# A minibinder against bacterial corrinoid adenosyltransferase

The starting design is a 64-residue minibinder that lays its second and third helices against a mostly helical patch of its target, a bacterial corrinoid adenosyltransferase.

Target sequence: MSIVTKTGDGGTTGLFGGERLPKDHPRIHAYGTVDELNAAIGVARATSGMPAGINVQLLEIQHMLFRVGGDLATPLTKRAKEDRVSPDHTKKIEGWLSALEELLPPQTAFILPGGSPASASLHLARTICRRAERWVVALSATEEINAEVRVFLNRLGDYLFLAARMTNVGAGIPEQEVEY

Starting design: DKELKKMIKKALKEAMKKLKKHDNPLAKHLKKAVKRLMKKLKAGKDKEKILEAVKLIEIMIKSL

Structure prediction before any mutation:
């Protein structure tokens, strides 16, 4: 059985639920960018020096991002099963975010993304997360979507920033402040 | 709520004991964080946030 179907050669793709859209539709961009985000997190997790505590959380995030992607790919007009993003998913991120806030000193200046390879990788994932959120906002302007998806991605972006700071702390690498 | 505070205090004391066995940047940072969290706990502030921080510290200690 061939995995090459050629149904996308004309610049369209199928949605879960049967509808076809242009490959540049905001919905395709939204869940495609979530897929890219998940891959970037996979890169970060594979990077030497990722603290085990953060790595465990990132693994759970990767599983949740499959749920986010599926939610975005499934129009609300289709019957939503228990596979939608829920406030409980966001609350889990918020708890981890809160823990990181308590462990890190207050930040009084803008910092350059970088330092350890693990921190640099997390910052890259953070920027991809922000782009995914922007596509979700764009999609929501023209279609009803599960509002929890945007909330989840917004919190995840903040988490990735603090996680990146924590990996530098763990490596003993000081943050580099922006020079003006 | 007194029980939560007692549980958190015990966990912070145990974390400090384990952290003192290590001399690396993460352990050094977490020792400072535990001291700061104990001070916040005595002040009666943010018990739930402190609990989440303790949970993360415990996971990080396992990898030291």
């Amino acid at each position: 059985m061939s995995i090459v179907t050629k149904t996308g050669d004309g610049g369209t793709t199928g949605l879960f639920g049967g509808e076809r859209l242009p490959k540049d539709h905001p919905r395709i961009h939204a869940y495609g960018t979530v897929d890219e985000l998940n891959a970037a997190i996979g890169v970060a997790r594979a990077t030497s020096g990722m603290p085990a505590g953060i790595n465990v959380q990132l693994l759970e995030i990767q599983h949740m991002l499959f749920r986010v992607g599926g939610d975005l790919a499934t129009p609300l007009t289709k019957r939503a099963k228990e596979d939608r993003v829920s406030p409980d998913h966001t609350k889990k991120i918020e708890g981890w975010l809160s823990a990181l806030e308590e462990l890190l000193p207050p930040q009084t200046a803008f910092i350059l993304p970088g330092g350890s390879p693990a921190s640099a990788s997390l910052h890259l994932a953070r920027t991809i997360c922000r782009r995914a959120e922007r596509w979700v906002v764009a999609l929501s302007a023209t279609e009803e979507i599960n509002a929890e998806v945007r909330v989840f991605l917004n919190r995840l972006g903040d988490y990735l920033f603090l996680a990146a700071r924590m990996t530098n702390v763990g490596a003993g690498i000081p943050e580099q402040e922006v020079e003006y | 709520d007194k029980e939560l505070k007692k549980m958190i205090k015990k966990a912070l004391k145990e974390a400090m004991k384990k952290l003192k066995k290590h001399d690396n940047p993460l352990a050094k940072h977490l020792k400072k964080a535990v001291k700061r969290l104990m001070k916040k706990l005595k002040a009666g502030k943010d018990k739930e946030k402190i609990l989440e921080a303790v949970k993360l510290i415990e996971i990080m200690i396992k990898s030291l």

Nothing here is measured: every structure and outcome is a computer prediction.

On binder helix 2, P25 and L26 rest against target residues G170 to G172. Binder H29 and R36 hydrogen-bond to the target backbone around L103, and K40 forms a salt bridge with target E102. On helix 3, L56 lies among target G53, A99, L100 and L103, while M60 meets target I54 and M166.

Every change is made in the binder. Each mutant is built from, and compared with, the best design so far, called the template.

## The helix faces around target L103 and A52

Problem: A53, on helix 3, rests against target A99 and E102. Give a verdict on A53V: is predicted binding tighter, looser or the same?

Solution: Looser. Valine adds target L103, and binder K49 gains a salt bridge with target E102, but L56 loses target A99. The branched side chain may crowd a snug position.

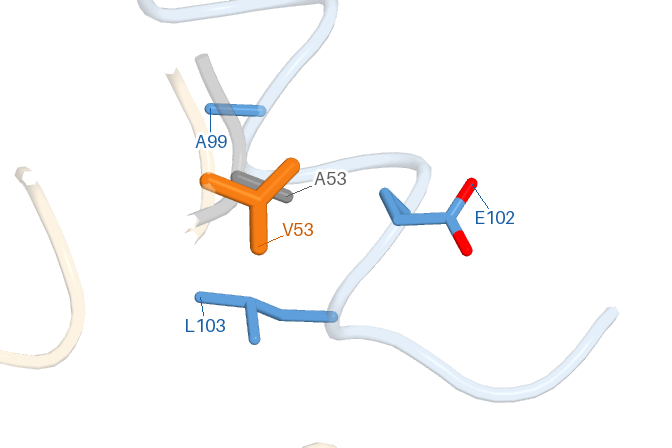
A53V beside target A99, E102 and L103, with the old side chain gray, the new one orange and target residues blue. Dashes in these pictures mark polar contacts in a single prediction; the text follows the consensus of the predictions, so the two can differ.

Problem: A33, on helix 2, only grazes target L103. Should A33V be considered a gain-of-binding variant?

Solution: Yes, it is predicted to gain binding and becomes the template. Binder V33, L30 and M60 now all pack against target L103, and L26 gains a backbone hydrogen bond with target G170. Valine probably fills a hydrophobic gap around the target leucine.

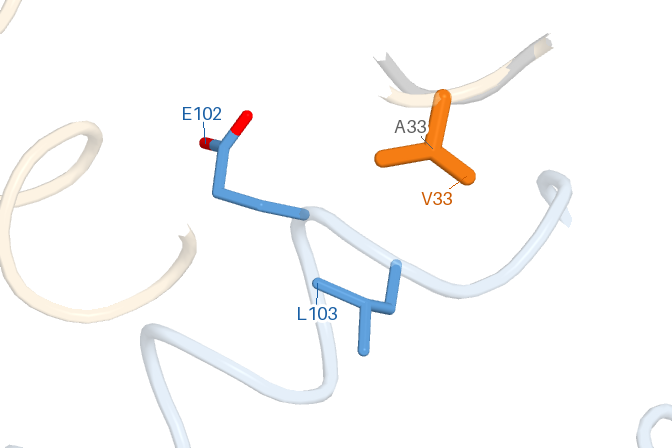
A33V with target E102 and L103.

Problem: S63, near the end of helix 3, lightly brushes target A52. Does S63I disrupt association with the target?

Solution: Yes, modelled association suffers badly. Isoleucine does pack against target A52, so the contacts do not explain the loss. A bulky, branched hydrophobic residue may suit this helix end poorly.

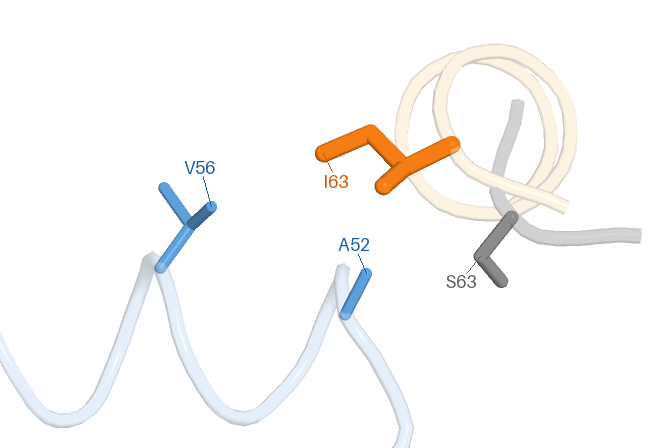
S63I with target A52 and V56.

Problem: I57, on helix 3, sits against target L103. Does I57Y weaken binding?

Solution: Yes, it is predicted to. Tyrosine keeps little contact with target L103, and the binder shifts. Helix 2 makes some new contacts, but P25 loses its packing and L26 its backbone hydrogen bond. The ring is probably too large for this space.

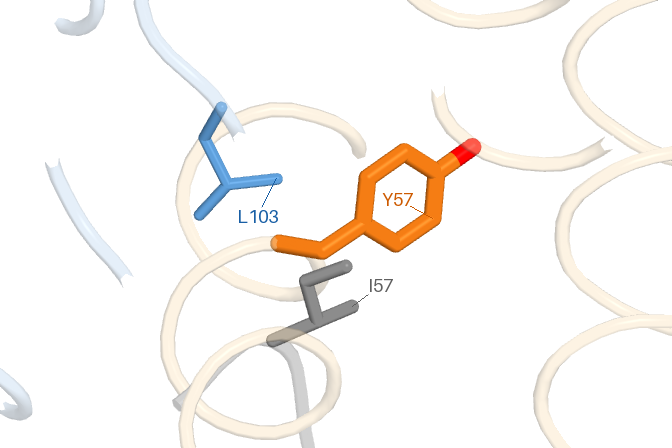
I57Y with target L103.

## The edges of the interface

Problem: P25, on helix 2, lies against target A171 and G172. Is binding worse or better with P25H?

Solution: Neither; predicted binding is about unchanged, and proline stays. Histidine touches the same residues, which suggests that this edge does not depend on proline's shape.

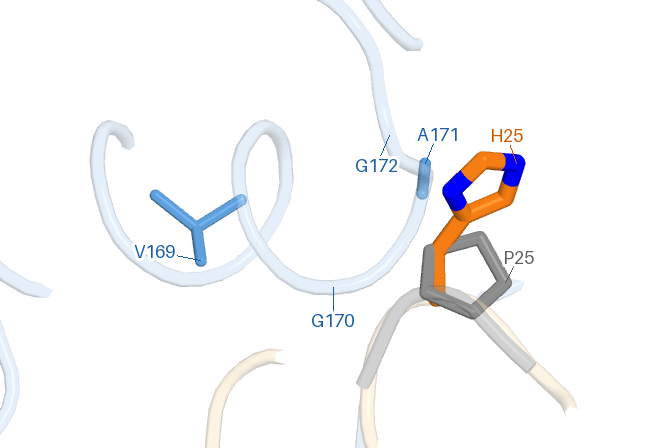
P25H with target V169, G170, A171 and G172.

Problem: L26, on helix 2, meets target G170 through packing and a backbone hydrogen bond, while E52, on helix 3, skims target G95 and A99. If L26M and E52R are adopted together, are they worth keeping?

Solution: Yes, computed binding improves, and both enter the template. M26 packs against target P51, M166 and G170, though without the backbone bond. R52 rests on target G95 and hydrogen-bonds to target S98, while binder L56 and M60 give up some packing. Methionine's reach may help, as may a positive charge near target E102, but neither change is tested alone.

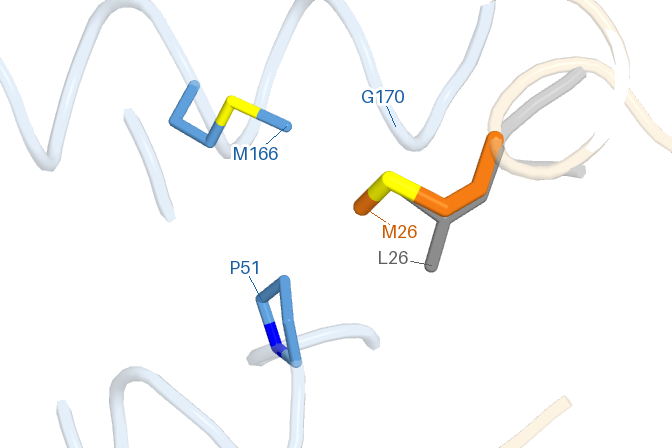
L26M with target P51, M166 and G170.

## The charged side of helix 2 and the hydrophobic face of helix 3

Problem: K40, on helix 2, forms a salt bridge with target E102. Give a verdict on K40R: tighter, looser or the same?

Solution: About the same in the prediction, so lysine stays. Arginine keeps the bridge, and M26 recovers the backbone bond with target G170. Either positive residue seems to serve.

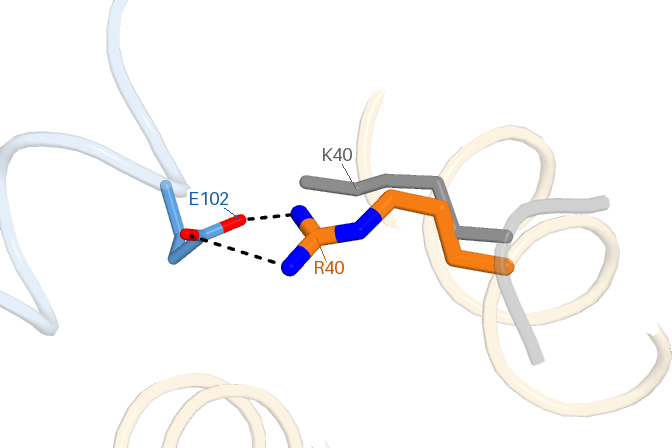
K40R with target E102.

Problem: R36, on helix 2, hydrogen-bonds to the backbone of target E102. Should R36V be considered a gain-of-binding variant?

Solution: No, it is predicted to lose binding. Valine makes no lasting contact with the target. It probably lacks the reach and positive charge that suit a position facing an acidic residue.

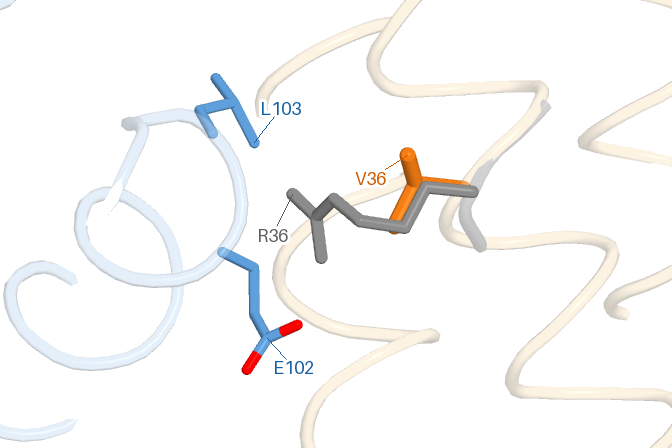
R36V with target E102 and L103.

Problem: I59, on helix 3, presses against target G53. Does I59A disrupt association?

Solution: No, modelled association is promoted, and I59A joins the template. Alanine only grazes target A52 and G53, but binder L56 regains target G53, M60 reaches target P51, and M26 forms the backbone bond with target G170. Removing bulk probably lets the rest of the interface settle more closely.

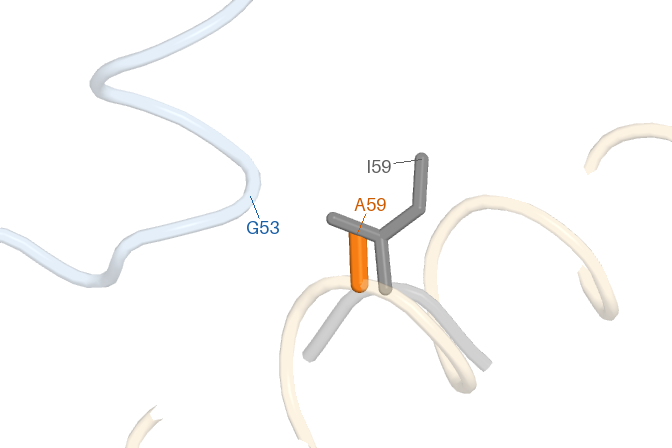
I59A with target G53.

Problem: On helix 2 of this template, R36 still bonds to the backbone of target E102. Is binding worse or better with R36K?

Solution: Neither; the prediction hardly moves, and arginine stays. Lysine makes the same hydrogen bond, presumably because it too is long and ends in a positively charged donor.

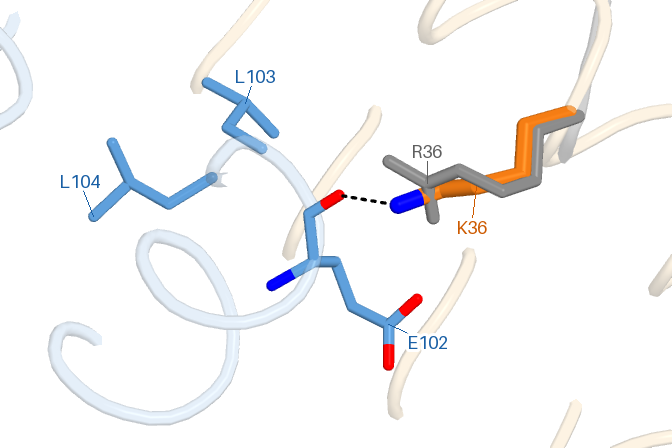
R36K with target E102, L103 and L104.

Problem: M60, on helix 3, nestles against target P51 and I54. Does M60R weaken binding?

Solution: Yes, the prediction is far worse. The binder can no longer be placed reliably, so there are no new contacts to interpret. A likely cause is the cost of burying a charge against a hydrophobic patch.

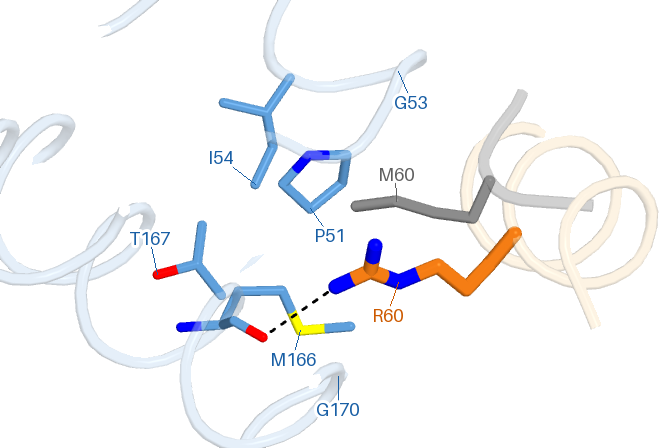
M60R with target P51, G53, I54, M166, T167 and G170.

Problem: The template retains M60 against target P51 and I54. If M60I is adopted, is it worth keeping for binding?

Solution: Not especially; computed binding barely changes. Isoleucine makes only glancing contact with target P51, G53 and L103, while binder K49 regains packing with target E102. Hydrophobic character appears to matter more here than exact shape.

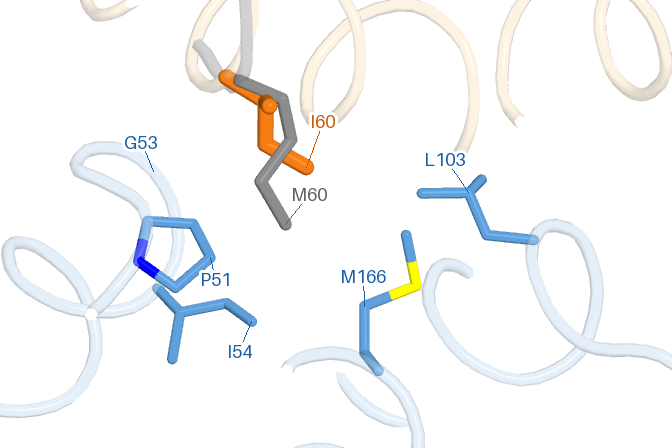
M60I with target P51, G53, I54, L103 and M166.

Problem: Binder R36 bonds to the backbone of target E102, and M60 touches target P51 and I54. Give a verdict on R36K and M60I together: tighter, looser or the same?

Solution: Predicted binding is about the same, and neither is kept. K36 merely brushes target E102 and L104, and I60 skims target P51, G53, L103 and M166. The hydrogen bond at position 36 disappears without evident cost, so length and charge may count for more than that bond.

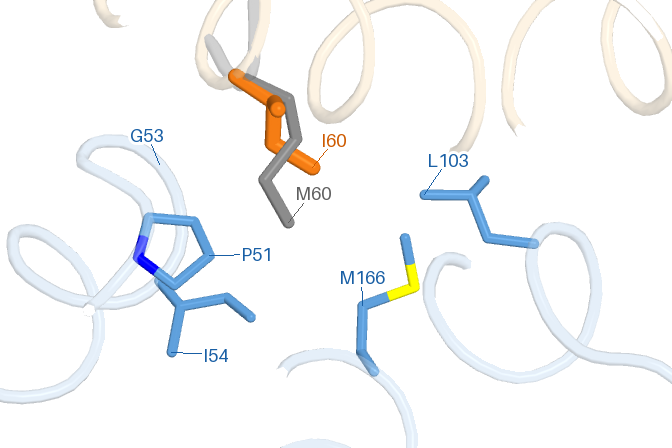
M60I with target P51, G53, I54, L103 and M166 in the double mutant.

## The hydrophobic centre and its polar surroundings

Problem: L30, on helix 2, packs against target L103. Should L30M be considered a gain-of-binding variant?

Solution: No, it loses binding in the prediction. Methionine keeps target L103 and adds target M166, while binder S63 loses a hydrogen bond to the backbone of target A52. These contacts do not clearly explain the result; leucine may simply fit better than the more flexible methionine.

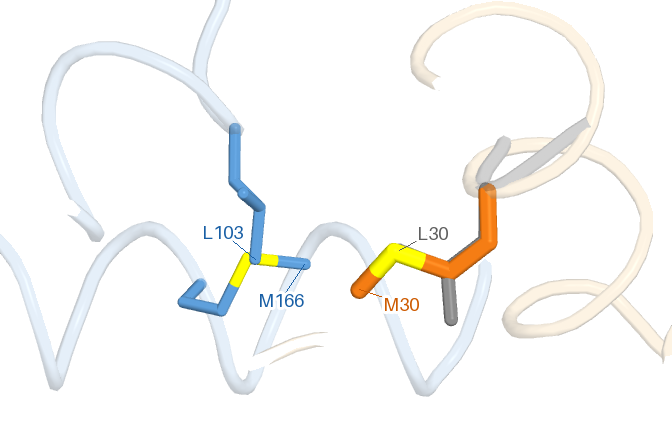
L30M with target L103 and M166.

Problem: K45, in the loop between helices 2 and 3, has no stable contact with the target. Does K45G disrupt association?

Solution: No, modelled association is essentially unaffected, and the template stands. Glycine also stays clear of the target, so the position is probably too remote to matter much.

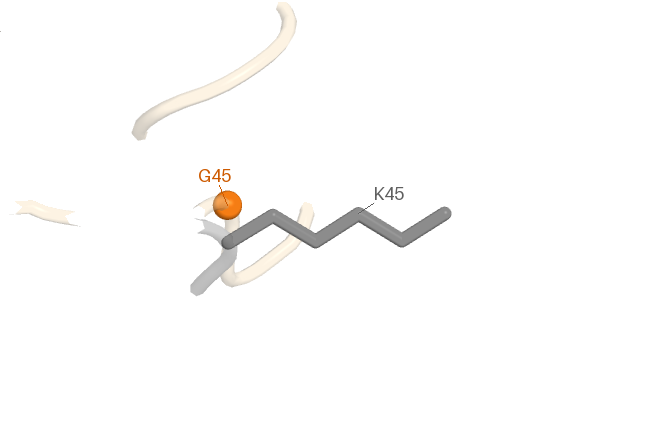
K45G, with no target residue near enough to draw.

Problem: K40, on helix 2, still pairs with target E102. Now that the template carries I59A, does K40R weaken binding?

Solution: No, predicted binding looks unaffected, and lysine again stays. Arginine forms the same salt bridge, supporting the idea that this position mainly supplies a positive charge.

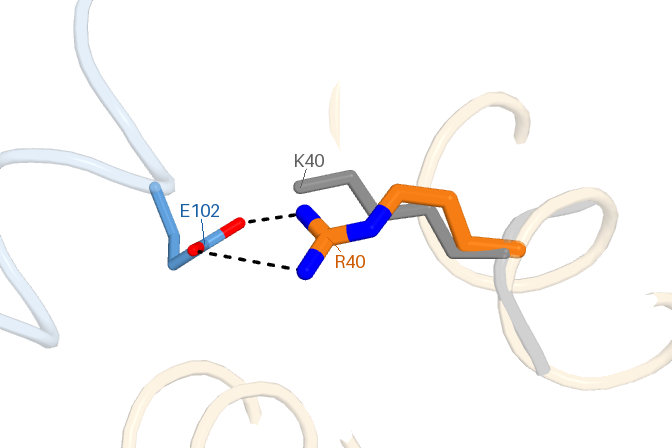
K40R with target E102.

Problem: S63, on helix 3, now packs against target A52 and hydrogen-bonds to its backbone. Is binding worse or better with S63N?

Solution: Neither; computed binding is about unchanged, and serine stays. Asparagine keeps the packing without the hydrogen bond. Taken with S63I, this suggests that a compact polar side chain matters more than the bond itself.

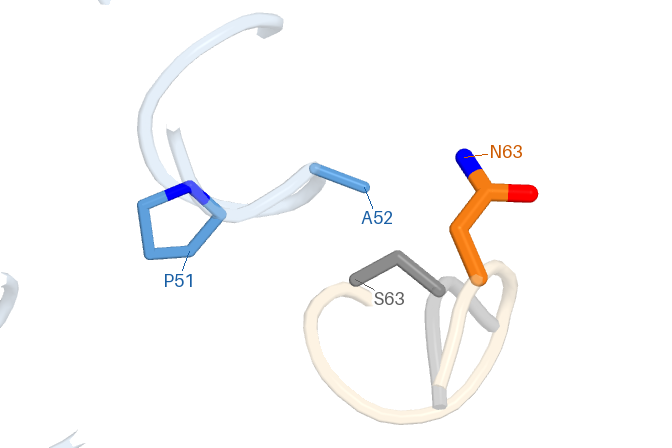
S63N with target P51 and A52.

Problem: D1, at the binder's N-terminus, makes no lasting target contact, while K49, on helix 3, just reaches target S98 and E102. If D1S and K49R are adopted together, are they worth keeping?

Solution: Not especially; predicted binding barely changes. S1 stays out of the interface. R49 hydrogen-bonds to target S98, forms salt bridges with target E101 and E102, and packs against the latter. Such exposed polar contacts may only repay the cost of shedding water and immobilizing a long side chain.

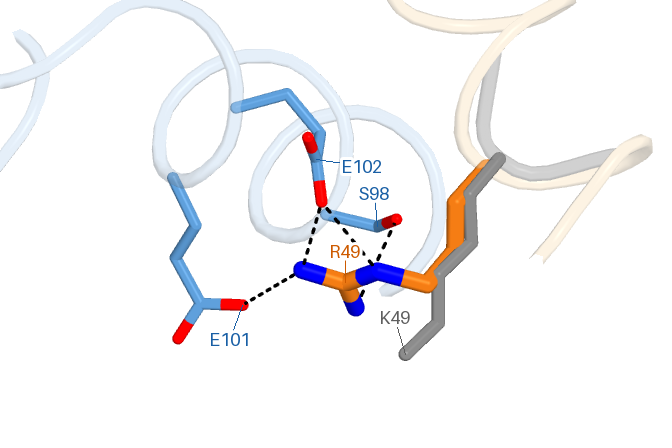
K49R with target S98, E101 and E102.

## The whole interface

The best design carries A33V, L26M, E52R and I59A. It is predicted to bind far better than the starting design, and its interface is modelled with confidence.

Final design: DKELKKMIKKALKEAMKKLKKHDNPMAKHLKKVVKRLMKKLKAGKDKEKILRAVKLIEAMIKSL

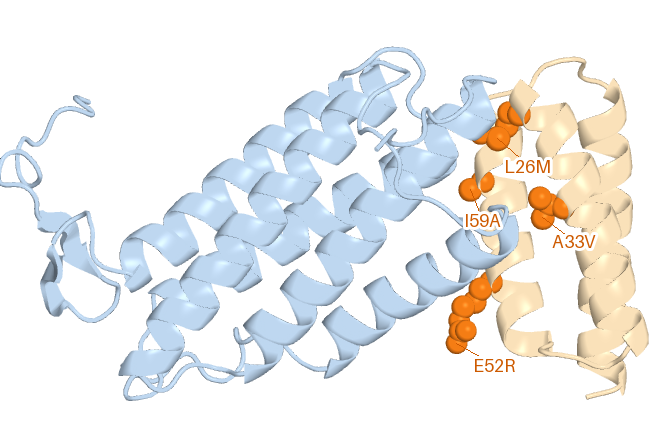
The final complex, with the target pale blue, the binder pale orange and the side chains that differ from the start as orange spheres.

The predictions favor a close-fitting aliphatic cluster around target L103, formed by binder L30, V33, L56 and I57. Valine improves on alanine at position 33, but extra contact is no general remedy: methionine at 30 and valine at 53 both touch more of the target and fare worse. Binder positions 53 and 59 do better with alanine than with the branched residues tried there.

Near target P51, the predictions favor a hydrophobic residue at binder position 60, either methionine or isoleucine. Binder M26 reaches the same patch and is favored together with R52, although their separate contributions are unknown.

Around the hydrophobic centre, binder H29 hydrogen-bonds to the backbone of target L103, and binder positions 36 and 40 face target E102 with long, positive side chains, either lysine or arginine. Binder position 63, beside target A52, accepts serine or asparagine.

The changes the predictions most strongly disfavor are arginine at binder position 60 and isoleucine at 63. They also argue against a bulky tyrosine at 57 and a short, uncharged valine at 36.